# Reading the interface of a minibinder against a ubiquinol-cytochrome c chaperone domain protein

The target is a ubiquinol-cytochrome c chaperone domain-containing protein from Pseudomonadota, and the sequence used may be just one domain of it.

Target sequence: MAAGSRVVFRRKSAEDKFADAFYLRTAEQARLPELFDTCGIPDTLDGRFDALALHAALAIDRLRREPDGGRLAQAFFDAMFRHLDVTLRELGAQDLGVGRRIKIMAEGLHGRSLAYREALAGGPTPLAEVLRRNAYGGRPPVAAAVSRLEAYVGQYAKRLADTPRNDLMK

Starting minibinder, 63 residues: MYEELLSMNEEDKKKNAKELIREDLEEGMSFEEILALFKSHGYSSFVTDEKLKEYYDEVIKES

Here is the predicted structure of the unmutated complex.
């Protein structure tokens, strides 16, 4: 019976272990002070989530370039929301509400990921506009802050692209 | 979850958003509270605020 052999307890694959490590590195990057002082992301709960979501979108986009990119992106996405689920429960969120909030957050991340990907690929909406909409916790940023965040994003996306897969989690 | 999200068309997104709204309503949330929850988690990039309002109105009419 399939439910009894692997569903009850599943050993982590090499991809799952990689994705966990890469998520933790991505989350560390998303906490860099420059994002909140120089780039102007509000240092609030919403702004911190926006910074994390931005970095996660870039990480997922990087992973999708790999031959097994769908599996890696899935594993990264799942790692992110496992960690966020734990965080929400530790903050005292009700069990019934946590699942719903996680779903809302995950769907929002997917929408942002598409918007960032299209902008970085030269789509009709400029990256600065996507950043303005998604990275500032609903607070209007000054244009100079958006320009600095845009430069940061371009540099970080290039660094991810130039980093071999096996070095992403280092 | 991720691959399912990749395959959702606009009708799938609508059905999904209405389900979430129904669950929020069952918890006693007002529209203002529902909108604030979705906005704080960046939902506007998945389903616009305008569509979210339309879907809310449909759910209310159906209940």
């Amino acid at each position: 019976m399939a439910a009894g052999s692997r569903v009850v307890f599943r050993r982590k694959s090499a991809e799952d272990k990689f994705a966990d490590a890469f998520y933790l590195r991505t989350a560390e990057q998303a906490r860099l002070p420059e994002l909140f002082d120089t780039c102007g992301i509000p240092d609030t709960l919403d702004g911190r989530f926006d910074a994390l979501a931005l970095h996660a979108a870039l990480a997922i986009d990087r992973l999708r370039r790999e031959p097994d990119g769908g599996r890696l992106a899935q594993a990264f996405f799942d790692a992110m929301f496992r960690h966020l689920d734990v965080t929400l429960r530790e903050l005292g969120a009700q069990d019934l509400g946590v699942g719903r909030r996680i779903k809302i957050m995950a769907e929002g991340l997917h929408g942002r990921s598409l918007a960032y990907r299209e902008a970085l690929a030269g789509g009709p909406t400029p990256l600065a506009e996507v950043l303005r909409r998604n990275a500032y916790g609903g607070r209007p940023p000054v244009a100079a802050a958006v320009s600095r965040l845009e430069a940061y994003v371009g540099q970080y996306a290039k660094r991810l692209a130039d980093t071999p897969r096996n070095d992403l989690m280092k | 979850m991720y691959e399912e999200l990749l395959s959702m068309n606009e009708e799938d997104k609508k059905k999904n958003a209405k389900e979430l709204i129904r669950e929020d309503l069952e918890e006693g949330m007002s529209f203002e509270e529902i909108l604030a929850l979705f906005k704080s988690h960046g939902y506007s990039s998945f389903v616009t605020d305008e569509k979210l309002k339309e879907y809310y109105d449909e759910v209310i009419k159906e209940s």

The site is helical. Target residues A73, Q74 and F77 form one part, and a stretch from R100 to R112 supplies most of the rest, mixing the nonpolar I104, M105 and A106 with K103, E107 and H110. All structures here are computed, and each effect on binding reflects how a prediction model judges the interface rather than any measurement.

## L6->A

L6, in the binder's first helix, rests against target H110. Trimming it to alanine is predicted to weaken binding sharply, and the binder can no longer be placed reliably. A methyl group is probably too short to cover the histidine ring. The starting design remains the current lead.

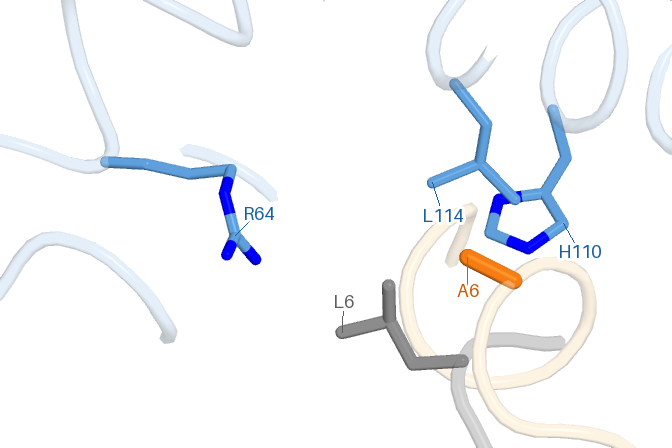
L6->A overlaid on the earlier pose near target R64, H110 and L114, with the old side chain gray, the new one orange and target residues blue. Throughout, dashed lines are the polar contacts of just the one model drawn; the text follows the consensus of the predictions, so the two can differ.

## M29->E/S45->N

Both substitutions fall in binder loops: M29 has no consistent target contact, while S45 lies against target G111 and R112 and hydrogen-bonds to N134. Predicted affinity is higher, and this mutant becomes the current lead. N45 keeps the serine's partners and E29 finds none, so the contacts don't explain the gain or assign it to either change.

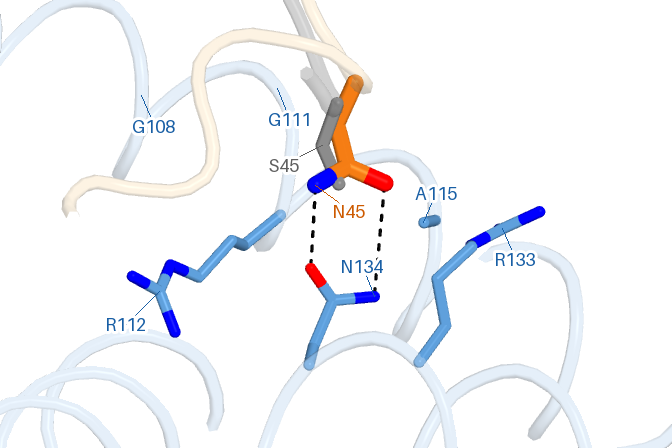
S45->N beside target G111, R112 and N134.

## L20->H

Binder L20, in helix 2, sits against target K103 and I104. Histidine here is predicted to impair binding. It keeps those neighbours and adds a hydrogen bond to target E107, while binder H41 loses its backbone hydrogen bond to target R112. The new bond may not repay the cost of putting a polar ring against a nonpolar surface.

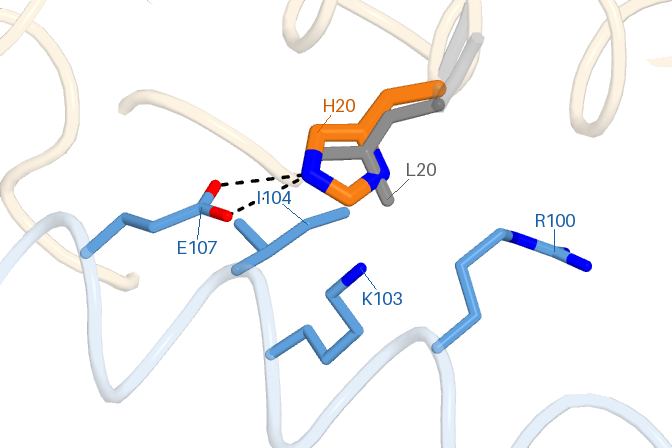
L20->H among target R100, K103, I104 and E107.

## L5->I

In helix 1, binder L5 nestles among target F77, A106, E107 and H110. Its isomer isoleucine is predicted to stabilize the complex and is carried forward. The partners are unchanged, so I suspect the shifted branch simply fits better. Binder H41 again loses its backbone bond to target R112, which suggests that bond is dispensable.

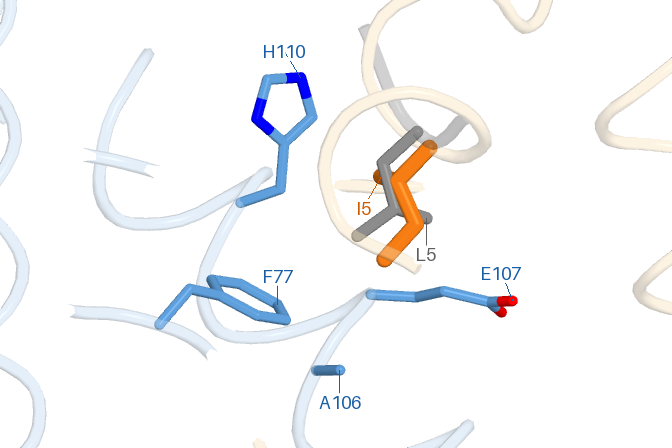
L5->I with target F77, A106, E107 and H110.

## E54->K

Binder E54, in helix 4, makes no lasting contact with the target. Reversing its charge leaves predicted affinity about the same, and the current lead stands. The lysine finds no partner either, and a backbone hydrogen bond from binder E3 to target Q74 disappears at no evident cost.

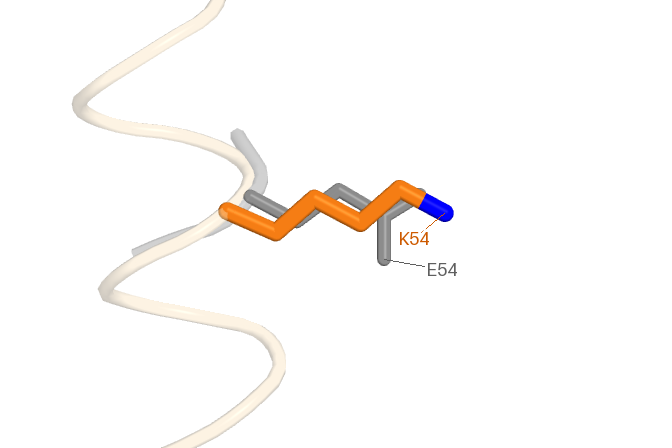
E54->K, with no target residue near enough to draw.

## E23->Y/F46->K

Binder E23 leans on target R100 from helix 2, and the loop residue F46 lies against target E107 and H110. The double mutant is predicted to destabilize the complex severely, with no dependable binding geometry. Losing the aromatic cover over H110 is a plausible cause, but the tyrosine could also contribute.

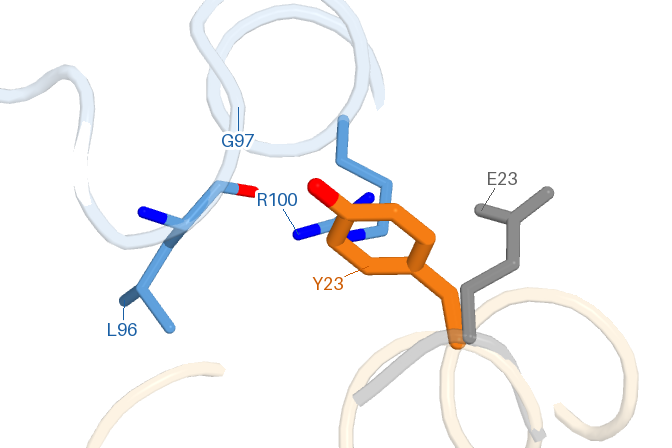
E23->Y superimposed on the earlier pose, near target L96, G97 and R100.

## M1->S

The binder's N-terminal M1 reaches target F77 and A106. With serine there, predicted affinity is lower. S1 only grazes target Q74, presumably leaving exposed the hydrophobic patch that the long methionine covers.

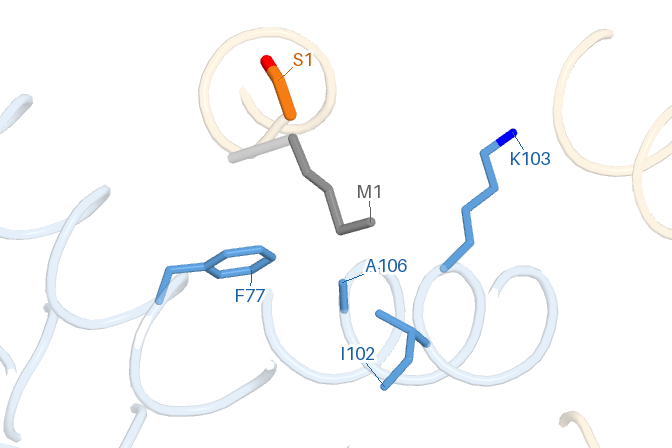
M1->S near target F77, I102, K103 and A106.

## D24->G

Binder D24, in helix 2, forms a salt bridge with target R100. Removing its side chain is predicted to strengthen binding, and the mutant takes over as the current lead. G24 hardly meets R100, but binder E29, introduced earlier, now pairs with that arginine. Binder E23 lets go of R100, and H41 regains its backbone bond to target R112. Glycine may give R100 room to reach a better-placed carboxylate.

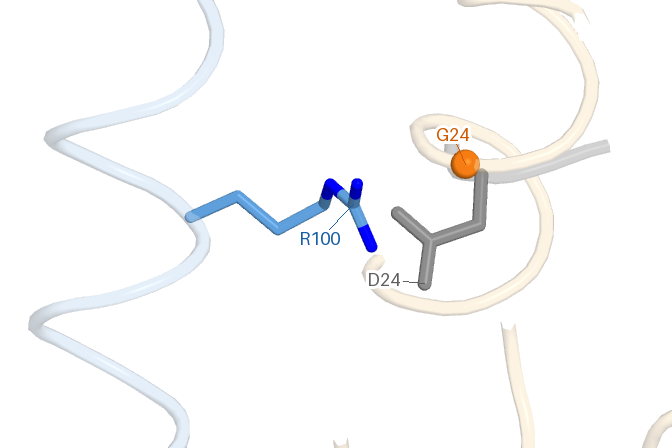
D24->G next to target R100.

## L6->K

This substitution puts a long, charged side chain where binder L6 meets target H110. Predicted affinity is far lower, and the model cannot settle on a placement. Taken with the alanine mutant, this suggests that the position needs nonpolar bulk and that length alone won't do.

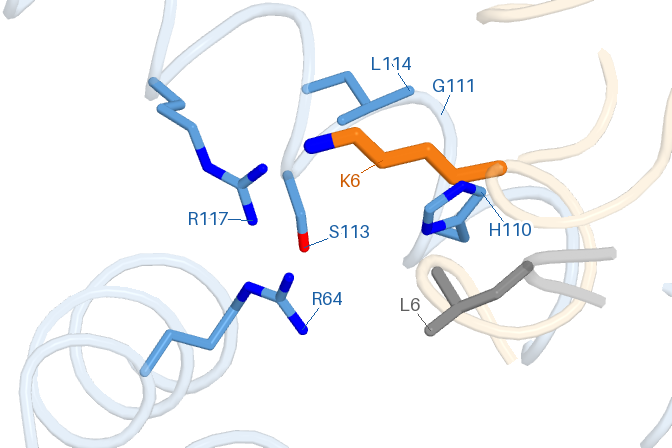
L6->K laid over the earlier pose, with target R64, H110, L114 and R117.

## I5->V/L20->Q

Binder I5 sits among target F77, A106, E107 and H110, while L20 now touches target R100, K103 and I104. Together the substitutions are predicted to impair binding greatly, and no trustworthy complex emerges. Shrinking one hydrophobic anchor while making another polar probably loosens both helices, though the effects can't be separated.

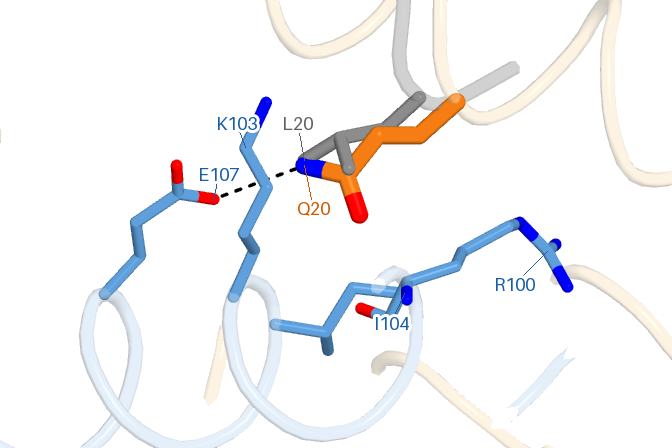
L20->Q with target R100, K103, I104 and E107.

## E3->S

Binder E3, in helix 1, only brushes target Q74. Serine has no appreciable effect on predicted binding and is not kept. Its contact with Q74 is just as marginal, as expected of a peripheral position, and binder L20 slips off target R100 without apparent penalty.

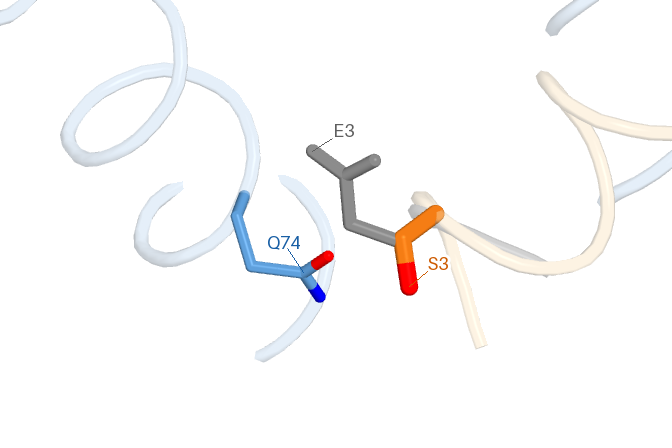
E3->S beside target Q74.

## L20->K

Here lysine replaces the binder leucine lying against target R100, K103 and I104. The change is predicted to weaken binding. K20 still contacts K103 and I104, makes a backbone hydrogen bond to R100 and even forms a salt bridge with target E107. As with histidine, an added polar interaction seems worth less than leucine's nonpolar fit.

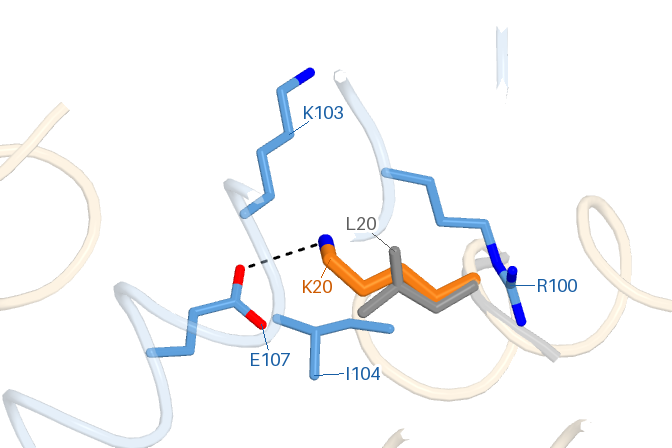
L20->K amid target R100, K103, I104 and E107.

## E27->Y

In helix 2, binder E27 is salt-bridged to target R100. Predicted affinity is essentially unchanged with tyrosine, so glutamate stays. The ring lies against target L96 and R100, and that arginine gains contact with binder E23 and a backbone bond from L20. These gains may roughly offset the lost charge pair.

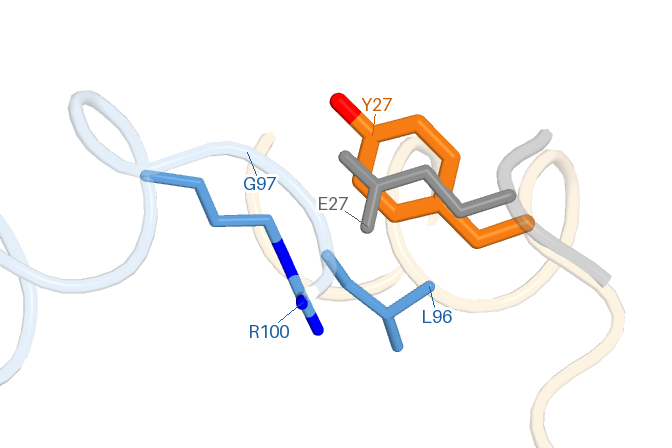
E27->Y near target L96, G97 and R100.

## I5->F

Binder I5 occupies the hollow between target F77, A106, E107 and H110. Phenylalanine is predicted to destabilize the complex markedly. It reaches the same residues, but the neighbouring binder L6 loses target H110. The ring is probably too large and pries that part of helix 1 away.

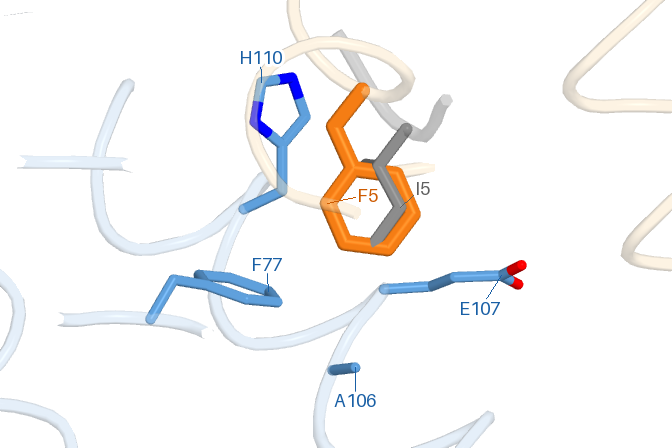
I5->F among target F77, A106, E107 and H110.

## N16->Y

From helix 2, binder N16 hydrogen-bonds to target K103 and E107. The tyrosine mutant has lower predicted affinity. Y16 holds no steady contact, likely because the long ring cannot reproduce the geometry of a compact amide that both donates and accepts hydrogen bonds.

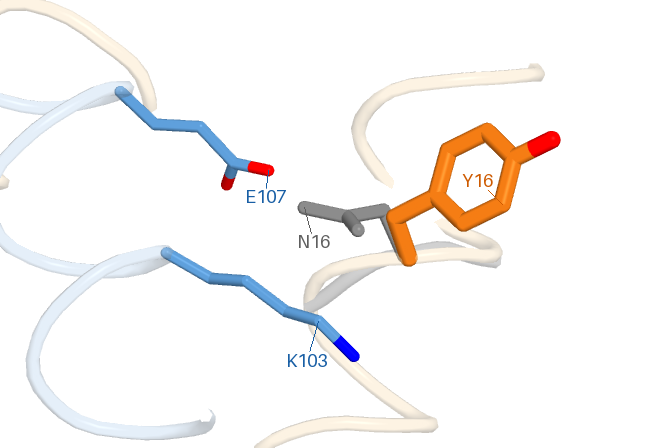
N16->Y with target K103 and E107.

## H41->M

Binder H41, in helix 3, covers target I104 and M105 and makes a backbone bond to R112. Methionine is predicted to bind about equally well, and the current lead is retained. It preserves those interactions and also reaches target F49, so filling the space seems to matter more than having an imidazole.

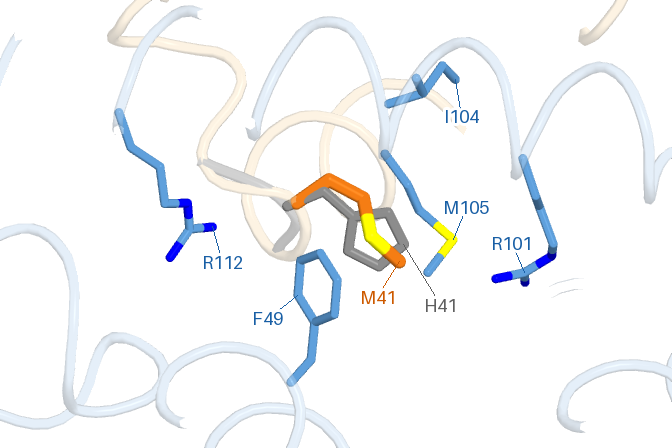
H41->M near target F49, I104, M105 and R112.

## G24->S/N45->S

Binder G24 scarcely contacts target R100, while N45 lies on target G111 and R112 and bonds to N134. Serine at both positions is predicted to impair binding. S45 keeps the same partners, S24 hydrogen-bonds to R100, and binder F46 gains target G111. However, binder E27 loses its salt bridge to R100 and H41 its backbone bond to R112. A side chain at 24 may divert the arginine, but the reversion at 45 could matter too.

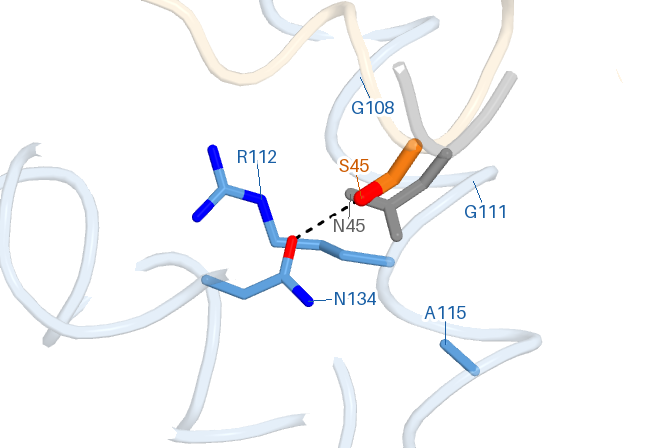
N45->S beside target G111, R112 and N134.

## Y43->N

The binder's loop residue Y43 lies across target I104 and E107 and hydrogen-bonds to the glutamate. Predicted affinity is much lower with asparagine. N43 still bonds to E107 and touches I104, even adding a hydrogen bond to the I104 backbone. What is missing, most likely, is the broad surface of the aromatic ring.

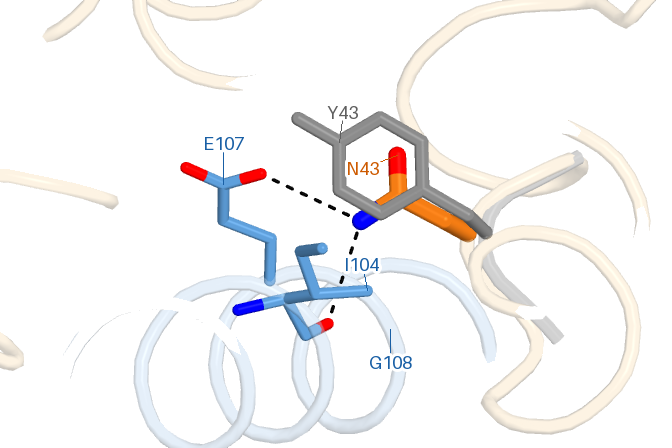
Y43->N with target I104, E107 and G108.

## L20->Q/F38->G

Binder L20 contacts target R100, K103 and I104, and F38 meets the same I104 from helix 3. This pair is predicted to weaken binding. Q20 keeps I104, bonds to target E107 and makes a backbone bond to R100, while G38 is almost out of reach of I104. Binder E27 loses its salt bridge to R100 and Y43 its hydrogen bond to E107. Thinner hydrophobic cover around I104 is a likely cause, though neither substitution is tested alone.

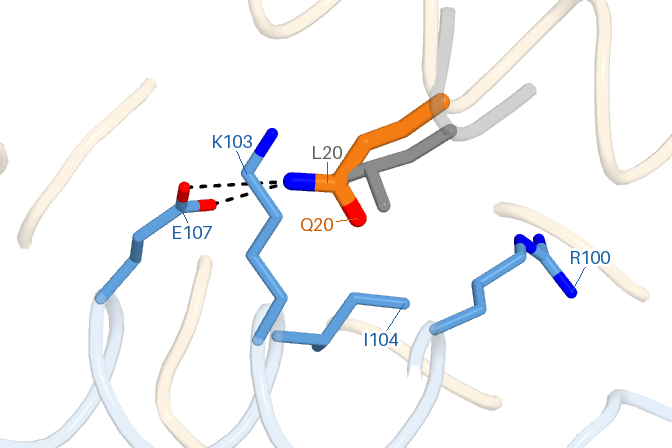
L20->Q near target R100, K103, I104 and E107.

## The design with L5->I/D24->G/M29->E/S45->N

The best design overall is the one reached with D24->G. Its predicted affinity is far higher than that of the start, and its interface is modelled with confidence.

Final sequence: MYEEILSMNEEDKKKNAKELIREGLEEGESFEEILALFKSHGYSNFVTDEKLKEYYDEVIKES

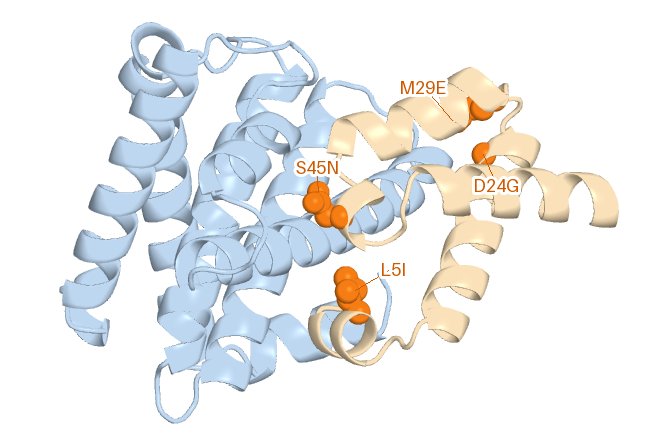
The whole final complex, with the target pale blue, the binder pale orange and the side chains that differ from the start as orange spheres.

## What this target wants from a binder

The predictions favor closely fitted hydrophobic side chains over target F77, A106 and H110. On the binder, that means methionine at 1, isoleucine at 5 and leucine at 6, with Y2 and F46 alongside. Around target I104 they favor leucine at 20 and tyrosine at 43, joined by L37 and F38, while position 41 accepts histidine or methionine.

Among the polar contacts, the predictions favor a compact amide at binder position 16 for target K103 and E107. Target R100 appears best served by glycine at 24 with E27 and E29 nearby, though tyrosine does about as well at 27. Asparagine at 45 is a reasonable choice, but its support comes only from paired substitutions. Binder positions 3 and 54 look tolerant.

The changes to avoid, on these predictions, are shrinking or charging L6, putting a large ring at 5 or 16, and swapping M1 or Y43 for a small polar residue. The same goes for trading the nonpolar fit of L20 for a hydrogen bond or salt bridge to target E107.